Student: Which surface does this minibinder cover? The target is a thioesterase domain-containing protein from Rhodospirillales.

Target sequence: MAHPTDWTLEHVRRHIEEGLPLVPLFNLEVVEASPERGLLRLNEGAPVRRPGGSVAGPVQFALADVATYALILAVKRDPAAVTVDMAINFLRPAMTLPLLAEATTLRAGRRLFTADVRISEEASGKLVAQATTTYALSDWAGQ

Starting binder: HLTPEEQYRRLMEQEAEELRALGEQVRERFGEDADSEEARRTLESAEDYFRRFYNEEMKNFRFFQ

Tutor: Two binder helices cover a largely hydrophobic patch of target helices and loops, bordered by a strand and a few charges. Every structure and binding outcome here comes from computation, not measurement.

Student: The starting binder is our baseline. What about Gln25→Arg and Phe50→Leu? Gln25, in its first helix, touches target Pro47; Phe50, in its second, touches target Pro58 and Val59.

Tutor: Computed binding goes down sharply. Arg25 gains contacts, but Leu50 misses target Val59, and binder Ala46 leaves target Phe26. Losing the ring may loosen the packing.

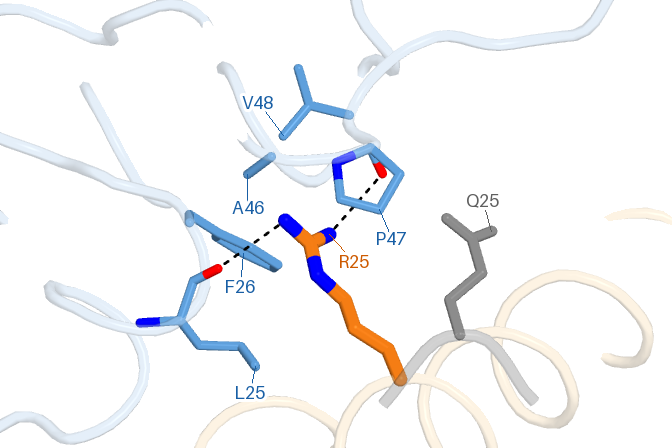
Gln25→Arg near target Leu25, Phe26 and Pro47, with the old side chain gray, the new orange and the target blue. Here and below, any dashes link polar atoms that lie close in one sampled model; the discussion ignores those that don't recur across predictions.

Student: And Arg29→Ala with Tyr54→Gly? Arg29 hydrogen-bonds to the backbone of target Leu25 and Ala46; Tyr54 rests on target Pro58.

Tutor: A large predicted loss, with no reliable placement of the binder. Both replacements remove contacting groups, and glycine may also weaken the helix.

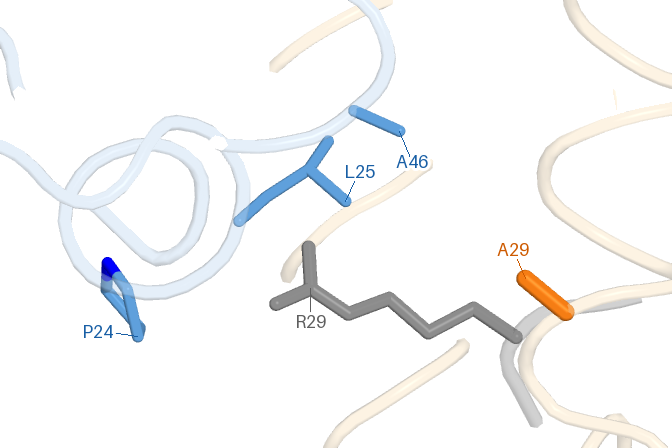
Arg29→Ala, overlaid on the baseline pose, near target Pro24, Leu25 and Ala46.

Student: Next come Ser45→Asp and Glu56→Pro. Ser45 touches target Pro21 and hydrogen-bonds to target Leu22's backbone; Glu56 lies near target Asp85.

Tutor: This ranks far worse, and its position is uncertain. Aspartate may suit that snug site poorly, while proline tends to disrupt helices.

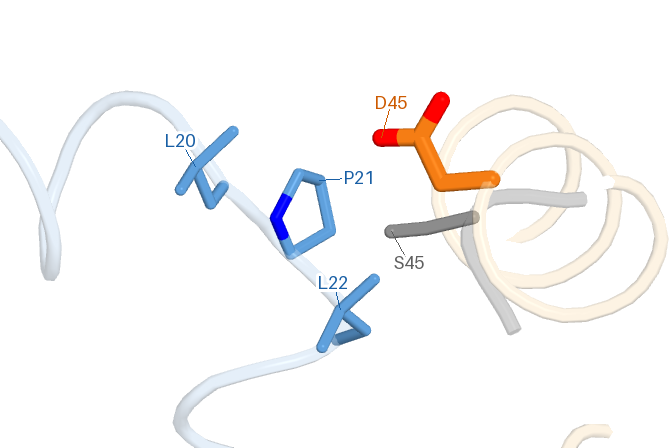
Ser45→Asp beside target Leu20, Pro21 and Leu22.

Student: What of Val26→Leu and Arg41→Met? Val26 meets target Leu25; Arg41 grazes target Pro21.

Tutor: By the model, it is much less likely to bind. No dependable contacts emerge to explain why.

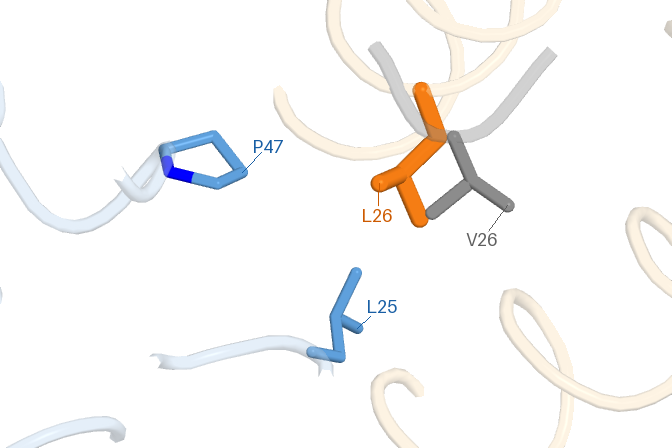
Val26→Leu near target Leu25 and Pro47.

Student: Suppose Ser45→Thr, beside target Pro21, joins Ala46→Asp, against target Phe26?

Tutor: Computed binding drops steeply, leaving no clear arrangement. Burying a charge against phenylalanine is plausibly costly, though threonine could contribute.

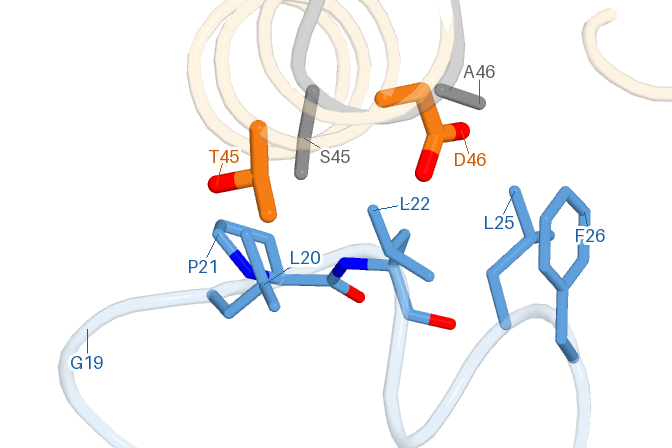
Ser45→Thr and Ala46→Asp, overlaid on the baseline pose, near target Pro21, Leu22 and Phe26.

Student: How about Arg29→Val, at that backbone contact, with Phe53→Tyr? Phe53 nestles among target Gly57, Pro58, Phe61 and Phe90.

Tutor: It is predicted to bind more weakly. Tyr53 keeps those partners and adds target Ile88, whereas Val29 only brushes target Leu25. Arginine's missing hydrogen bonds seem the likelier cause.

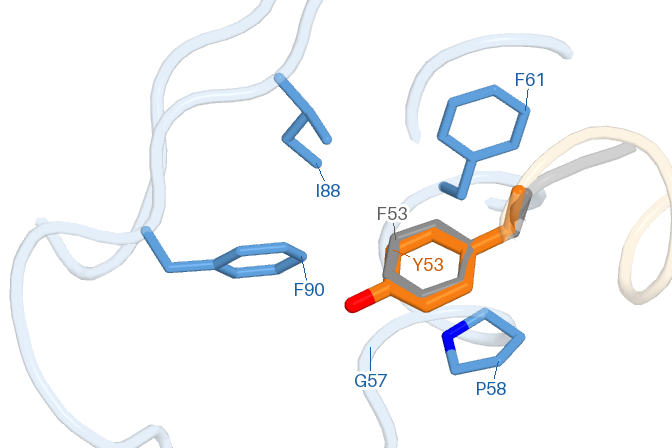
Phe53→Tyr among target Pro58, Phe61, Ile88 and Phe90.

Student: And Leu22→Tyr, where the binder touches target Pro47, with Arg41→Ala, near target Pro21?

Tutor: That ranks far worse, without a trustworthy pose. Tyrosine may be too bulky, or Arg41 may matter more than its light contact suggests.

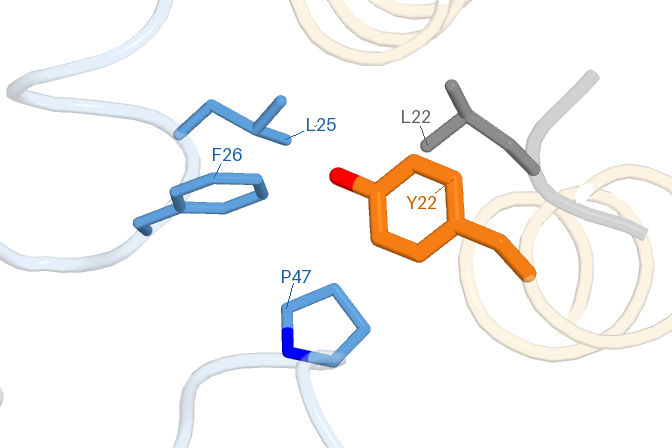
Leu22→Tyr near target Leu25, Phe26 and Pro47.

Student: What about Tyr49→Glu and Phe50→Tyr? Tyr49 touches target Leu20, Leu22, Phe61 and Ala62 and hydrogen-bonds to target Asp65; Phe50 meets target Pro58 and Val59.

Tutor: Computed binding goes up, and both enter the baseline. Tyr50 spans target Phe26 and Pro58, while binder Arg41 and Glu56 settle against target Pro21 and Met86, respectively. Glu49 touches target Leu22, Ala62 and Asp65. The added packing may outweigh repulsion from that aspartate, but neither replacement is tested alone.

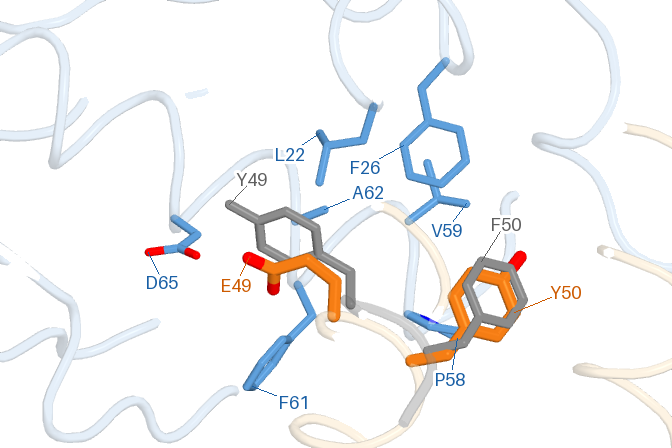
Tyr49→Glu and Phe50→Tyr near target Leu22, Phe26, Pro58 and Asp65.

Student: From there, Ala46→Ile and Phe53→Leu? Ala46 faces target Phe26, and Phe53's pocket now includes target Ile88.

Tutor: The predicted loss is large, and the docking is unresolved. Isoleucine may crowd its site while leucine underfills the pocket.

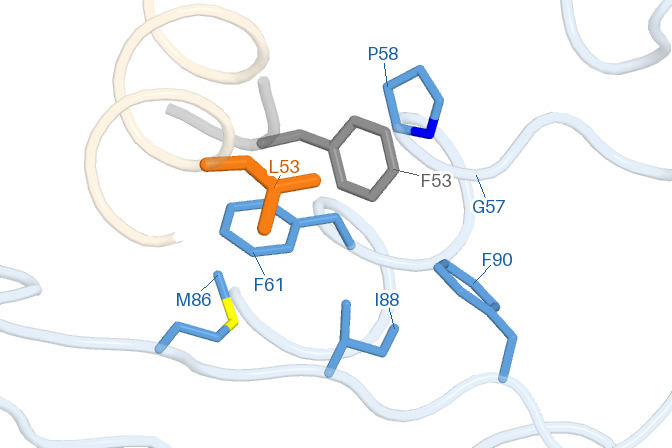
Phe53→Leu, overlaid on the baseline pose, near target Phe61, Ile88 and Phe90.

Student: At those same contacts, what do Ala46→Met and Phe53→Trp do?

Tutor: They rank far worse, with no convincing placement. Both are larger, so crowding is a reasonable guess.

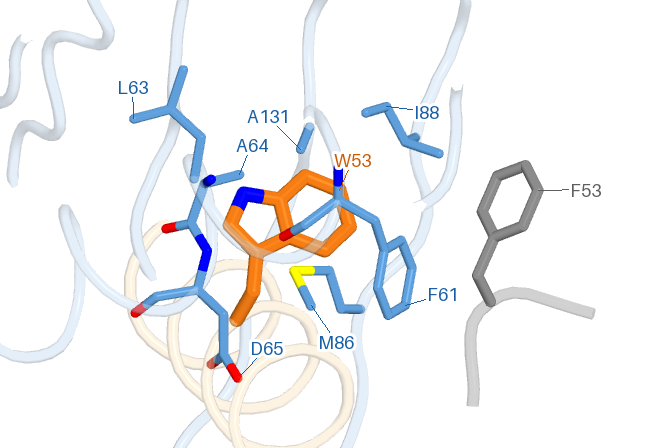
Phe53→Trp, overlaid on the baseline pose, near target Phe61, Asp65 and Met86.

Student: And Arg29→Lys, at the target backbone contact, with Phe53→Glu in the pocket?

Tutor: Much weaker binding is predicted, and the geometry is uncertain. Glutamate probably suits the hydrophobic pocket badly, and lysine may not reproduce arginine's hydrogen bonds.

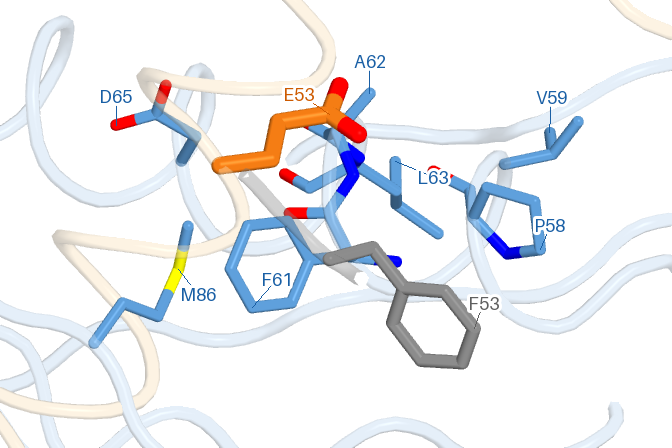
Phe53→Glu, overlaid on the baseline pose, near target Pro58, Phe61 and Asp65.

Student: This step pairs Arg29→His, at that same contact, with Glu49→Asp, against target Leu22, Ala62 and Asp65.

Tutor: Computed binding falls a long way. His29 touches target Leu25 without the hydrogen bonds, and Asp49 no longer reaches target Asp65. Binder Ser45, Ala46 and Phe53 also lose contacts, suggesting a general loosening.

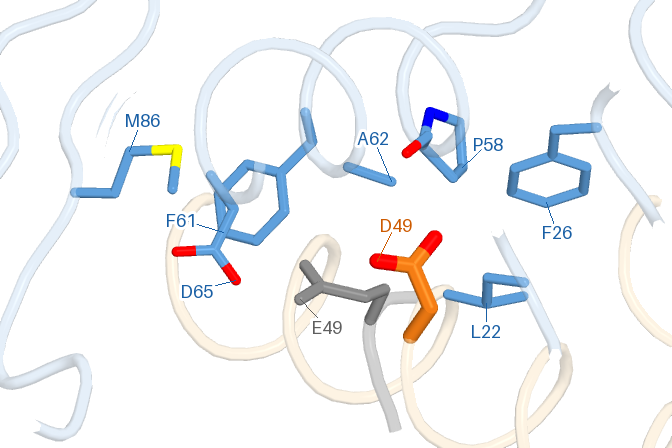
Glu49→Asp near target Leu22, Ala62 and Asp65.

Student: What if Gln25→Asn, on target Pro47, accompanies Phe53→Trp in the pocket?

Tutor: It ranks far worse and cannot be placed reliably. Tryptophan recurring with a different partner strengthens the suspicion that it is oversized.

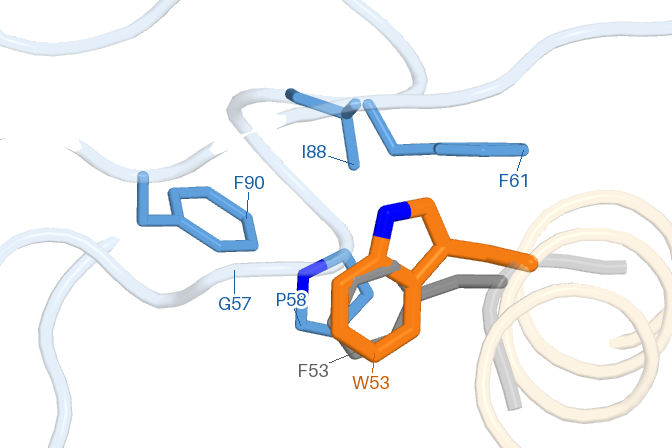
Phe53→Trp, overlaid on the baseline pose, near target Pro58, Phe61 and Phe90.

Student: How about Glu18→Asp and Glu56→Ser? Glu18 forms a salt bridge with target Arg50; Glu56 touches target Phe61 and Met86, near target Asp85.

Tutor: The pair is predicted to bind more tightly and joins the baseline. Asp18 keeps the bridge, Ser56 hydrogen-bonds to target Met86's backbone, and binder Leu22 reaches target Phe26. Trading charge repulsion for a hydrogen bond probably helps, though Asp18 may share the credit.

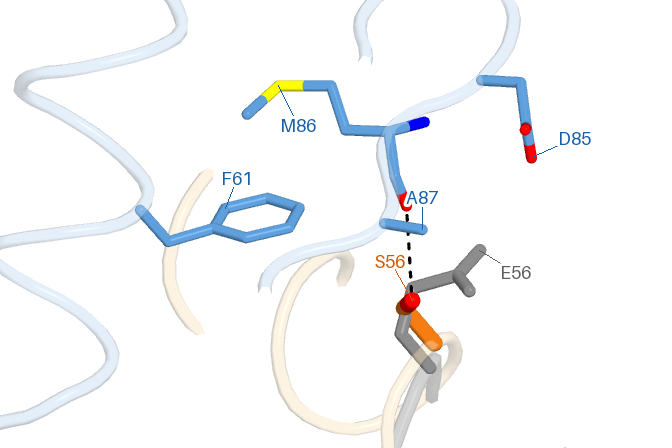
Glu56→Ser beside target Phe61, Asp85 and Met86.

Student: And Ser45→Arg with Arg52→Trp? Ser45 bonds to target Leu22's backbone; Arg52 touches target Phe61 and Thr83 and forms a salt bridge with target Asp65.

Tutor: That is a predicted loss. Arg45 merely skims target Pro21 and Leu25, while Trp52 adds target Met86. Losing the hydrogen bond and bridge apparently outweighs the gains, including a bridge from binder Glu17 to target Arg50.

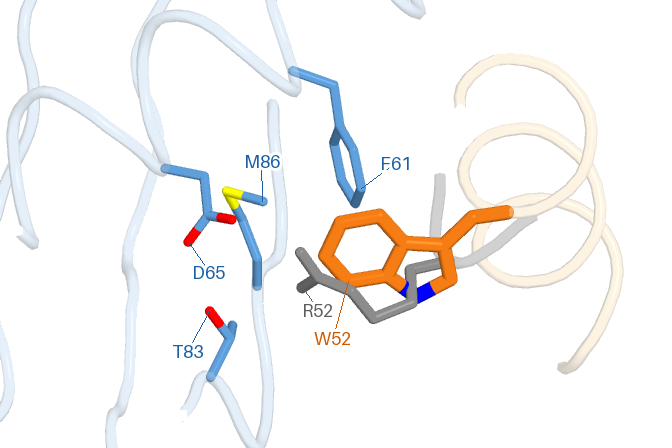
Arg52→Trp near target Phe61, Asp65, Thr83 and Met86.

Student: What about Gln25→Asn, on target Pro47, with Arg62→Glu, in a loop without lasting target contact?

Tutor: It ranks about the same, so the baseline stays. Asn25 keeps the contact and Glu62 makes no stable one. That tolerance further implicates tryptophan in the earlier step containing Asn25.

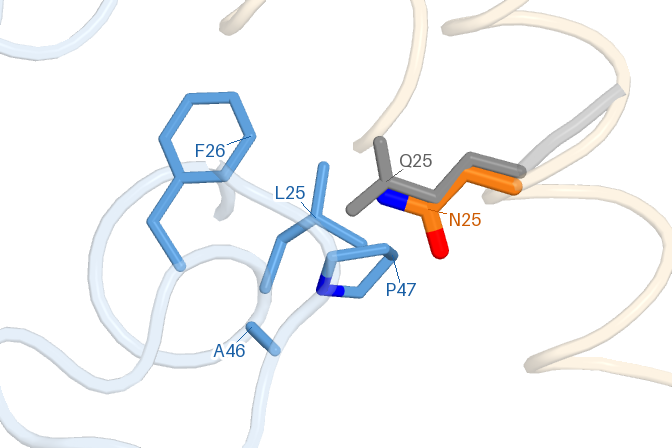
Gln25→Asn near target Leu25, Phe26 and Pro47.

Student: And Asp48→Gly with Asn55→Arg? Neither original residue consistently touches the target.

Tutor: Computed binding is essentially unchanged, and neither is kept. The new residues also stay off the interface, which probably explains it.

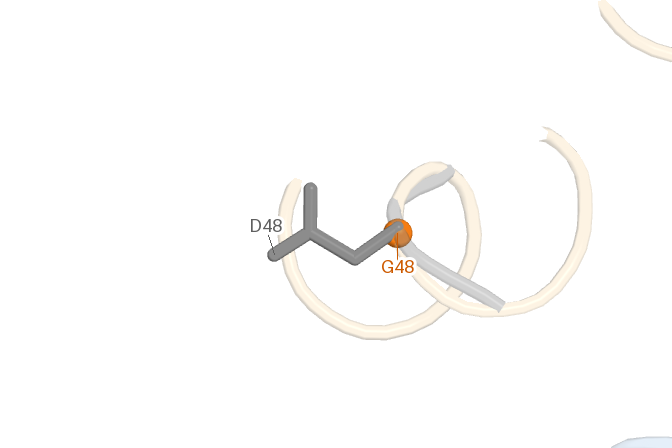
Asp48→Gly, with no target residue close enough to draw.

Student: Which design comes out best?

Tutor: The one carrying Glu18→Asp, Tyr49→Glu, Phe50→Tyr and Glu56→Ser. It ranks far better than the start, with a confidently predicted interface.

Final binder: HLTPEEQYRRLMEQEAEDLRALGEQVRERFGEDADSEEARRTLESAEDEYRRFYNSEMKNFRFFQ

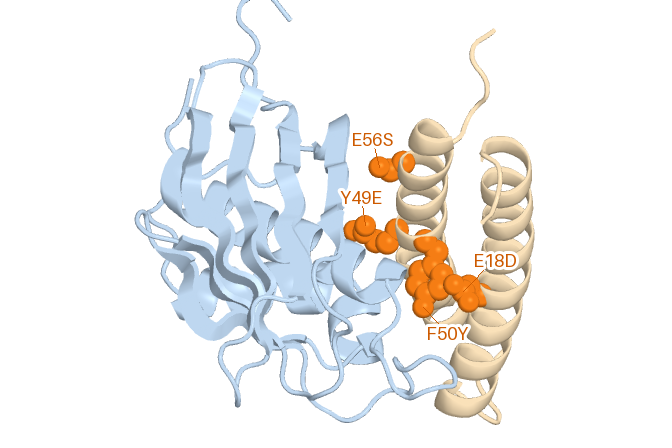
The final complex, with the target pale blue, the binder pale orange and the changed side chains as orange spheres.

Student: So what does this target want from a binder?

Tutor: The predictions favor an aromatic center: binder Tyr50 over target Phe26, Pro58 and Val59, and binder Phe53 among target Phe61, Ile88 and Phe90. Binder Leu22, Val26 and a small Ala46 cover target Leu25 and Phe26.

Around that center, they favor hydrogen bonds to the target backbone from binder Arg29, Ser45 and Ser56, plus salt bridges from binder Asp18 to target Arg50 and binder Arg52 to target Asp65. Binder Glu49 is accommodated despite the neighboring negative charge.

On the binder, they argue against replacing Arg29 or Ser45, adding bulk or charge at 46, and putting tryptophan or a nonaromatic residue at 53. Because every step changes two residues, these individual preferences remain inferences.